# Tuning a minibinder against 4a-hydroxytetrahydrobiopterin dehydratase

The target is 4a-hydroxytetrahydrobiopterin dehydratase from Bacteroidota.

Target sequence: MWKEENNTLKRTIEFKDFTEAFGFMTKVAIVAEKMGHHPNWSNVYNKVSFELTTHDEGNKITEKDKKLADEIDNLV

Starting binder sequence: SNPEEEEDKLVALILKVVKYELARPKLMAEFMRIGADPDPARGKRRLVSMFRRNRRGLVKLIKEVYGSDDGPDEIIEKAAIRLFEILQAQ

Computed backbone of the complex, before any changes:
């Protein structure tokens, strides 16, 4: 579930292990590149954390951020 | 245009490869070791080699995306290179 905080969409997803998290991140990277819109994200072992905002727009949540969030949800 | 349509098909193929082929633990482990290579040129060559070694599985996915498997070796190489480029840009 995405949480809106400080003009940012935030979510952390927990996987069984690092291998599952890495496979997920690989799919997200492919989608983000196709969109031309990349997430601010981090990974610690089995957890992948997202902070989606558009810095070009003064760090605001844009339609690209919402679309990327939807694509990430489809990949979980 | 033709270049845009080709890119869309190539990306669609890459997503299927990641989802269906790289999901196998042995291949995922090899993929992760390749990604950890400190030499990008060698990493790229190793990813192409890994895709080529899995030709049979990739030809099936090429048929799904392209509607034929004519000239699969060029597509396999392009997919590996494009995936490597996508990951380097992150």
């Amino acid at each position: 579930m995405w949480k809106e905080e400080n003009n940012t969409l935030k979510r952390t997803i927990e996987f069984k292990d690092f291998t599952e998290a890495f496979g997920f991140m690989t799919k997200v990277a492919i989608v983000a590149e196709k969109m031309g819109h990349h997430p601010n994200w981090s990974n610690v072992y089995n957890k992948v954390s997202f902070e989606l905002t558009t810095h070009d727009e003064g760090n605001k949540i844009t339609e690209k951020d919402k679309k990327l969030a939807d694509e990430i949800d489809n990949l979980v | 245009s033709n270049p845009e349509e080709e890119e869309d098909k190539l990306v669609a193929l890459i997503l299927k490869v990641v989802k269906y082929e790289l999901a196998r633990p042995k291949l995922m482990a090899e993929f992760m070791r390749i990604g950890a290579d400190p030499d990008p040129a060698r990493g790229k060559r190793r990813l192409v080699s890994m895709f080529r070694r899995n030709r049979r599985g990739l030809v099936k996915l090429i048929k799904e995306v392209y509607g034929s498997d004519d000239g699969p070796d060029e597509i396999i190489e392009k997919a590996a290179i494009r995936l490597f480029e996508i990951l380097q840009a992150q």

Every structure and binding outcome described here is a computational prediction, and none has been measured.

## 1. I14→L

I14 sits in the binder's helix 1. The starting design cannot be placed reliably on the target, so its contacts are unknown. When I14→L is introduced, predicted binding improves greatly, and the mutation is kept.

The binder now takes a defined position, with L14 against target I30. Leucine branches farther from the backbone than isoleucine, which may suit both the helix and the reach to I30.

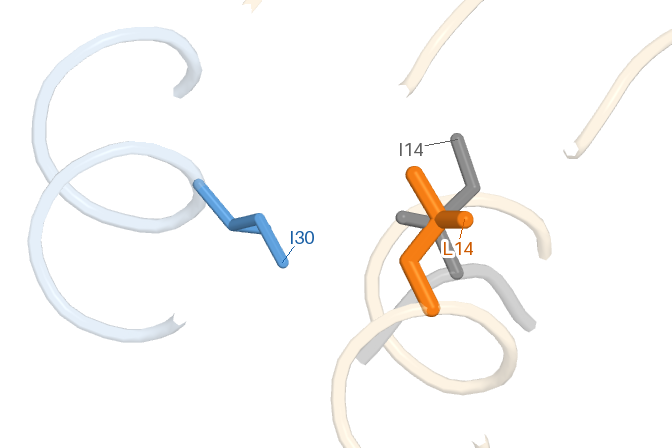
I14→L beside target I30, with the old side chain gray, the new one orange and the target blue. The close-ups each come from a single predicted structure, whose polar contacts are dashed; the text follows the consensus of the predictions, so the two can differ.

## 2. M32→D

Binder M32, in helix 2, rests on target F18 and F22. In the M32→D variant, the predicted hold on the target is far weaker, so methionine stays.

Aspartate only grazes the two rings. It probably gives up hydrophobic packing while bringing a charge to a surface that cannot compensate for lost water.

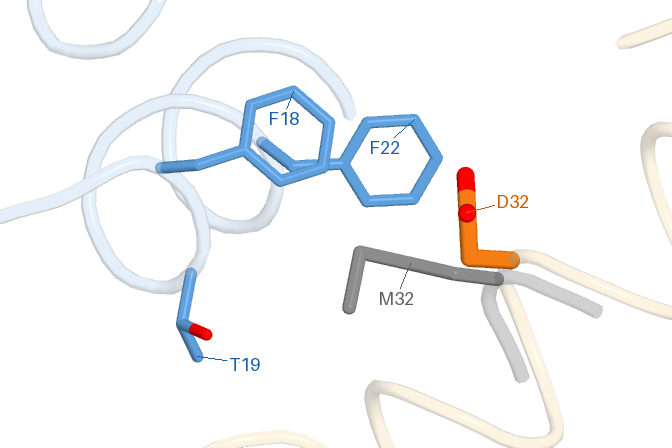
M32→D with target F18, T19 and F22.

## 3. L15→Y/F31→L/A89→V

Binder L15 (helix 1) lies against target K27, I30 and V31. F31 (helix 2) covers target F22 and T26, and A89 (helix 4) brushes target E33. This variant is predicted to bind much less strongly and is dropped.

No reliable bound arrangement remains. Tyrosine may crowd its site, or leucine may underfill the space left by phenylalanine, but the effects cannot be separated.

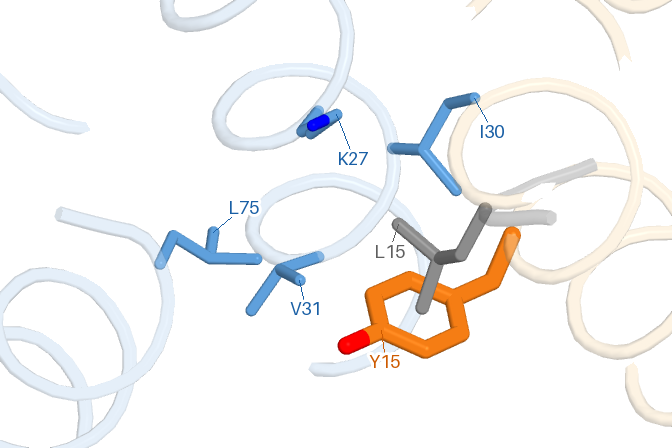
L15→Y with target K27, I30, V31 and L75.

## 4. V18→Q

Binder V18, in helix 1, nestles against target G23, T26 and K27. The computed verdict on V18→Q is that it strongly destabilizes binding, and valine stays.

The binder loses its defined placement. A compact nonpolar group can approach the target backbone at a glycine, where a longer, polar glutamine probably fits poorly.

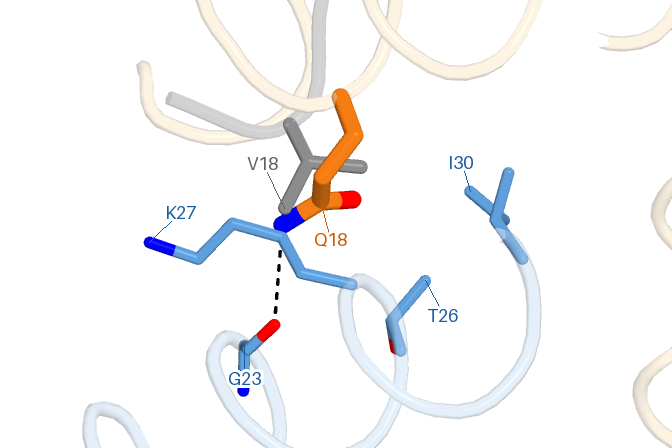
V18→Q with target G23, T26, K27 and I30.

## 5. L14→F/I86→Y/A89→G

Binder L14 touches target I30. In helix 4, I86 meets target A29, I30 and E33, while A89 just reaches E33. When these mutations enter the best design so far, predicted binding weakens sharply, and they are discarded.

The complex becomes uncertain. Two aromatic rings may overcrowd target I30, and glycine may loosen helix 4.

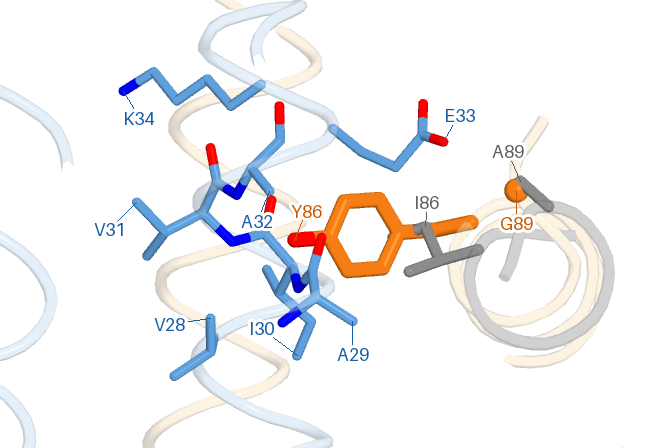
I86→Y/A89→G, laid onto the earlier design's pose, with target residues including A29, I30 and E33.

## 6. L15→I/K19→D/A89→T

Binder L15 contacts target K27, I30 and V31, K19 in helix 1 has no steady partner, and A89 skims target E33. In this variant, the modelled hold is far stronger, making it the best design so far.

I15 retains target K27 and I30, D19 forms a salt bridge with K27, and T89 hydrogen-bonds to E33. Replacing a positive charge with a negative one beside a lysine plausibly helps, though this step cannot assign credit.

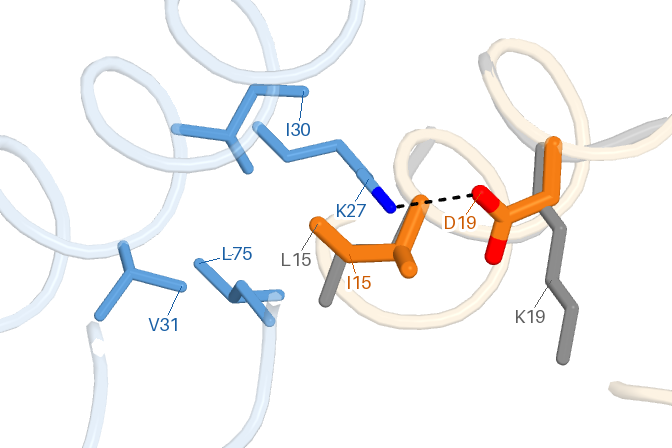
L15→I/K19→D with target K27, I30, V31 and L75.

## 7. F31→V/R82→Y/T89→H

Binder F31 lies on target F22 and T26. In helix 4, R82 grazes target E33 and T89 hydrogen-bonds to it. The variant is expected to bind less strongly and is set aside.

V31, Y82 and H89 only brush target F22, K34 and E33, respectively. Binder M28 gains target G23, but L14 loses I30 and V18 loses T26. The smaller residue at 31 may let the interface shift.

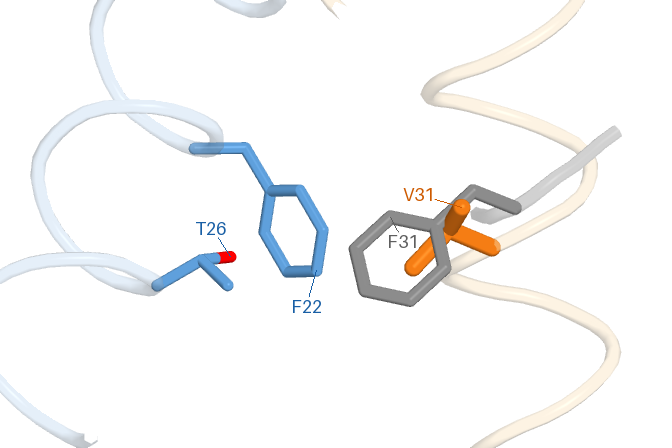
F31→V with target F22 and T26.

## 8. I15→Q/D19→A/R82→P

Binder I15 sits against target K27 and I30, D19 pairs with K27, and R82 lightly touches E33. The prediction is a large destabilization of binding, so none is kept.

No dependable placement emerges. Lost hydrophobic packing, the missing salt bridge and a proline disrupting helix 4 could each contribute.

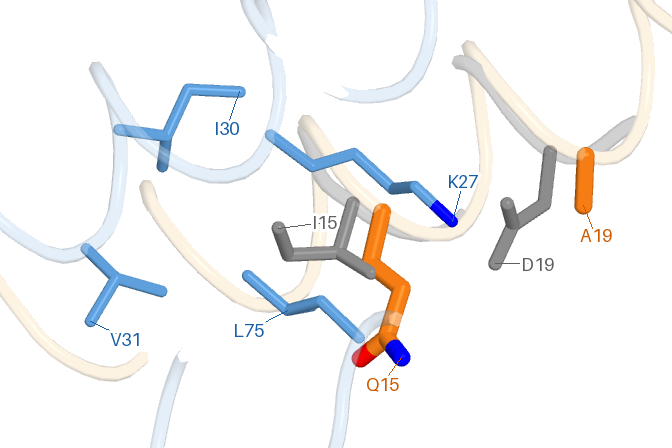
I15→Q/D19→A, laid onto the earlier design's pose, with target K27, I30, V31 and L75.

## 9. L14→V

Binder L14 leans on target I30. When L14→V is introduced, predicted binding is greatly weakened, and leucine stays.

V14 still reaches I30, but binder V11 and L83 lose it, and V18 loses target T26. Valine, like the original isoleucine, branches at the β carbon. Both fare poorly, suggesting that shape matters here beyond hydrophobicity.

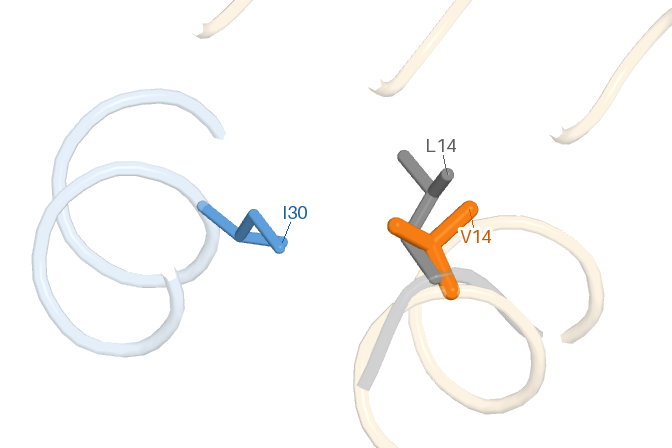
L14→V with target I30.

## 10. I15→F/F31→W/I86→F

Binder I15 contacts target K27 and I30, F31 contacts F22 and T26, and I86 contacts A29, I30 and E33. With all three enlarged, the computed hold is much weaker, and the variant is dropped.

F15 adds target V31 and L75, and binder L22 gains T19. However, W31 loses target T26 and F86 loses A29. Binder V11 also leaves K34, L83 leaves I30, and T89 loses its hydrogen bond. The extra bulk probably unseats neighbouring side chains.

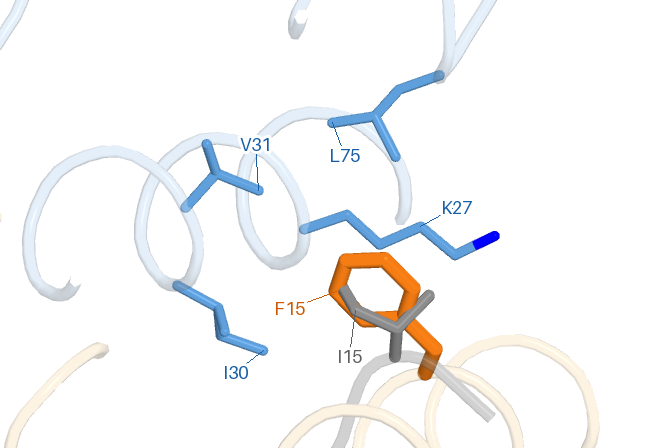
I15→F with target K27, I30, V31 and L75.

## 11. I15→L

Binder I15 rests on target K27 and I30. The I15→L variant is predicted to bind about as strongly, so the best design so far keeps isoleucine.

Leucine regains target V31 without clear benefit. Either isomer seems acceptable, so L15→I is unlikely to explain step 6.

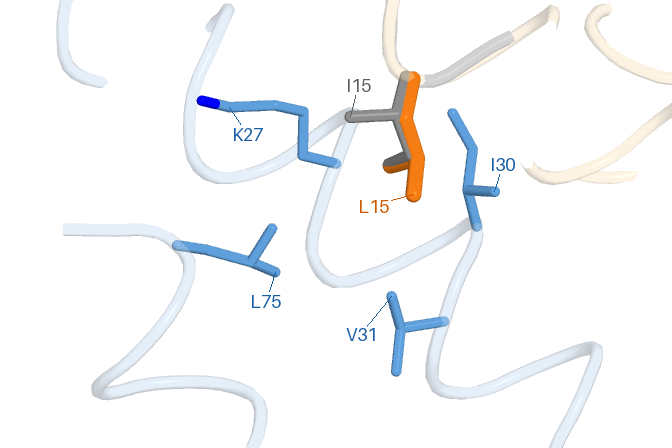
I15→L with target K27, I30, V31 and L75.

## 12. G35→A

Binder G35, in helix 2, makes no lasting target contact. The computed verdict on G35→A is roughly neutral for binding, and it is not adopted at this step.

The added methyl group just reaches target F22, perhaps too lightly to matter.

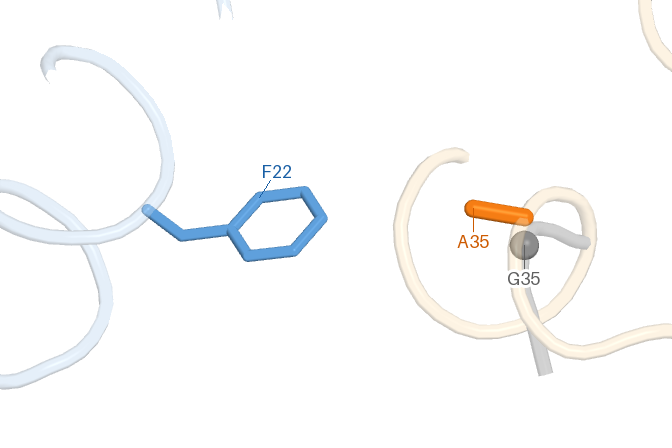
G35→A with target F22.

## 13. D8→Q/M28→T/I86→W

Binder D8 (helix 1) forms a salt bridge with target K34. M28 (helix 2) touches target T19 and F22, and I86 covers A29, I30 and E33. When these mutations are introduced, predicted binding falls steeply, and none is retained.

The binder has no convincing position. Removing a charge, shortening methionine or wedging in tryptophan could each be responsible.

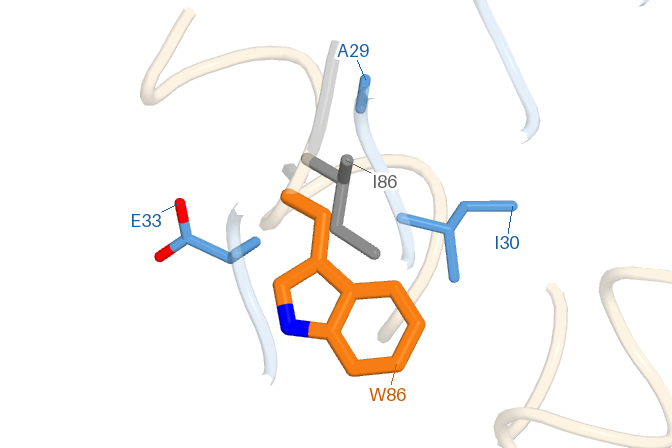
I86→W with target A29, I30 and E33.

## 14. T89→A

Binder T89 hydrogen-bonds to target E33. In the T89→A variant, the modelled hold is essentially unchanged, and threonine stays.

Alanine makes only glancing contact with E33, so the hydrogen bond seems dispensable. Together with step 11, this points to K19→D as the likely source of the gain in step 6.

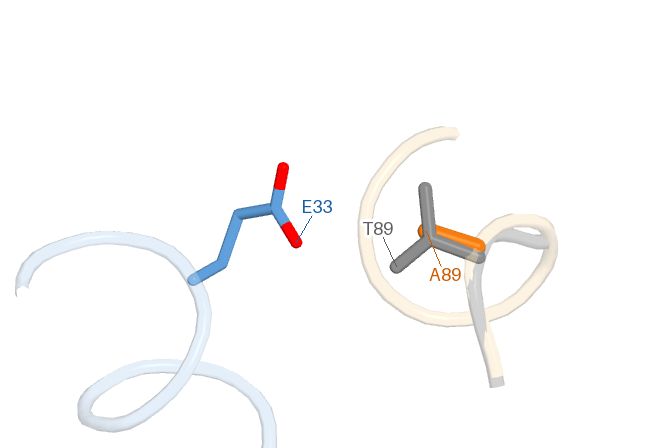
T89→A with target E33.

## 15. L14→W/F31→Y/I86→M

Binder L14 meets target I30, F31 meets F22 and T26, and I86 meets A29, I30 and E33. The variant is expected to bind far less strongly and is discarded.

W14 retains target I30, Y31 keeps both partners and adds a hydrogen bond to T26, and M86 loses A29. These modest contact changes do not explain so large a decline.

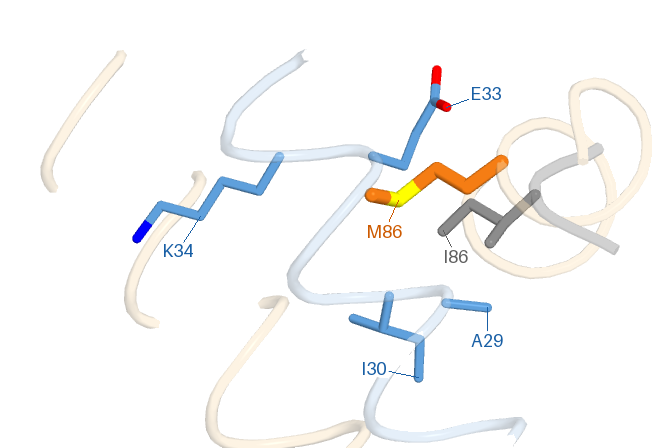
I86→M with target A29, I30, E33 and K34.

## 16. I15→L/G35→A/K63→E

Binder I15 touches target K27 and I30, while G35 and K63 (helix 3) lack steady partners. The combination is predicted to stabilize binding and becomes the best design so far.

L15 adds target V31, A35 settles against F22, and E63 makes no steady contact. Binder L22 gains target T19, E20 and G23, while T89 loses its hydrogen bond. Since I15→L and G35→A are each neutral alone, the gain may reflect their combination, an indirect effect of K63→E, or both.

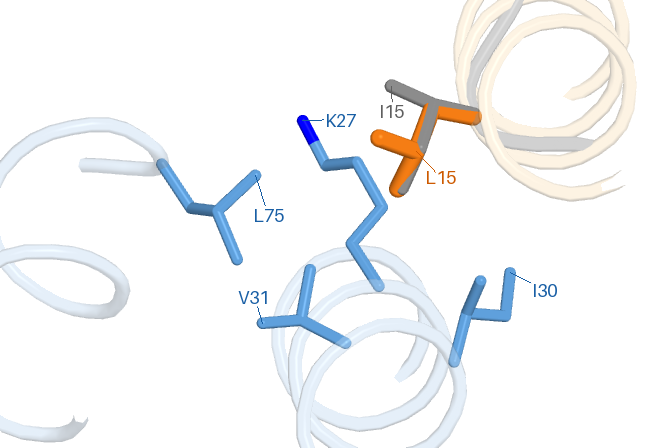
I15→L with target K27, I30, V31 and L75.

## 17. D8→W/L22→S/R82→N

Binder D8 pairs with target K34, L22 (helix 1) lies across T19, E20 and G23, and R82 brushes E33. When these mutations enter the best design so far, predicted binding weakens greatly, so they are dropped.

The bound arrangement becomes unreliable, perhaps because helix 1 loses a salt bridge at one end of its contact surface and packing at the other.

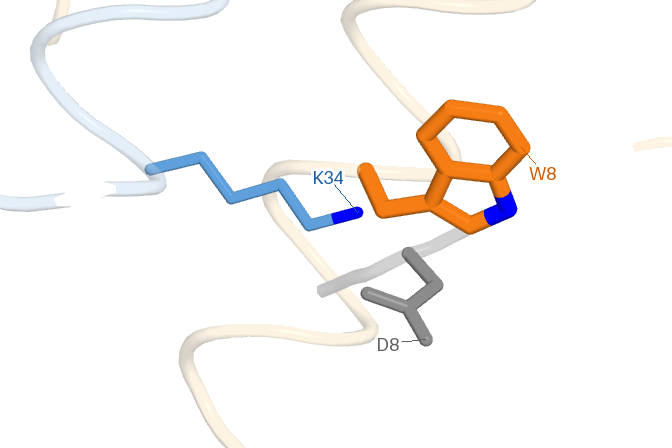
D8→W, laid onto the earlier design's pose, with target K34.

## 18. L22→E/F31→M/R82→L

Binder L22 contacts target T19, E20 and G23, F31 covers F22 and T26, and R82 skims E33. In this variant, the computed hold is far weaker, and nothing is carried forward.

M31 keeps both partners, but E22 and L82 have no steady contacts, and binder A35 loses target F22. Glutamate at 22 may be repelled by target E20, although its effect is not isolated.

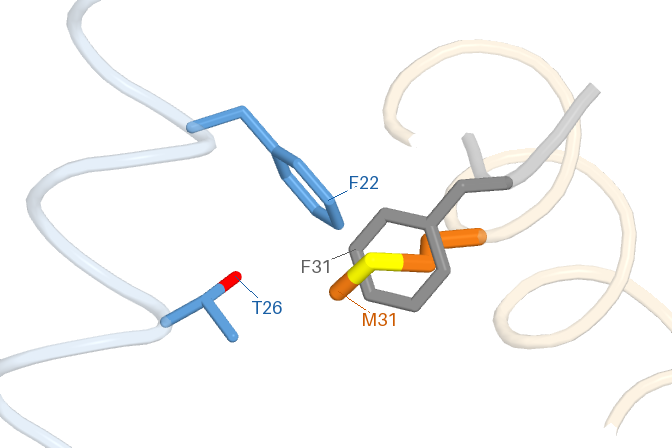
F31→M with target F22 and T26.

## 19. D19→E

Binder D19 forms a salt bridge with target K27. The D19→E variant is predicted to bind less strongly, so aspartate stays.

The bridge survives and T89 regains its hydrogen bond to target E33, but binder L22 loses T19, E20 and G23. The extra methylene may shift the binder enough to sacrifice that packing.

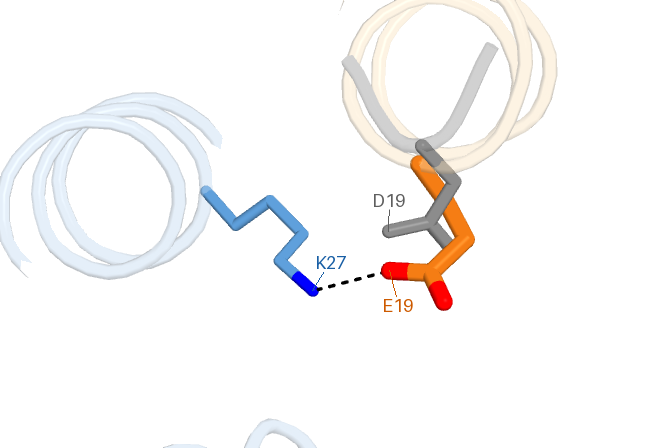
D19→E with target K27.

## What this target wants from a binder

The best design overall comes from step 16. It differs from the start by I14→L/K19→D/G35→A/K63→E/A89→T, has a confidently modelled interface and is predicted to bind far better.

Final sequence: SNPEEEEDKLVALLLKVVDYELARPKLMAEFMRIAADPDPARGKRRLVSMFRRNRRGLVKLIEEVYGSDDGPDEIIEKAAIRLFEILQTQ

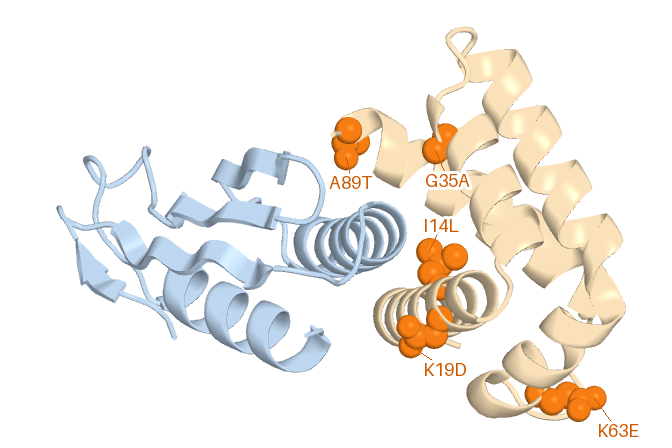
The final complex, with the target pale blue, the binder pale orange and side chains that differ from the start as orange spheres.

The predictions favor aliphatic side chains around target I30, supplied by binder V11, L14, L15, L83 and I86. Position 14 prefers leucine to isoleucine or valine, whereas 15 accepts leucine or isoleucine. Farther along helix 1, compact V18 and nonpolar L22 cover the region around target G23. In helix 2, M28, F31, M32 and A35 cover the patch formed by target F18, T19, F22 and T26.

Beside this packing, the favored design pairs binder D8 with target K34 and D19 with K27, and aspartate is preferred to glutamate at 19. A hydrogen bond from position 89 appears optional.

The predictions argue against glutamine at 18 and aspartate at 32, and by inference against similar polar groups in the hydrophobic interface. Aromatic residues at 14, 15 or 86 also warrant caution, although they appear only alongside other mutations. Overall, the predictions favor preserving the fit of the whole interface over adding a contact at any one position.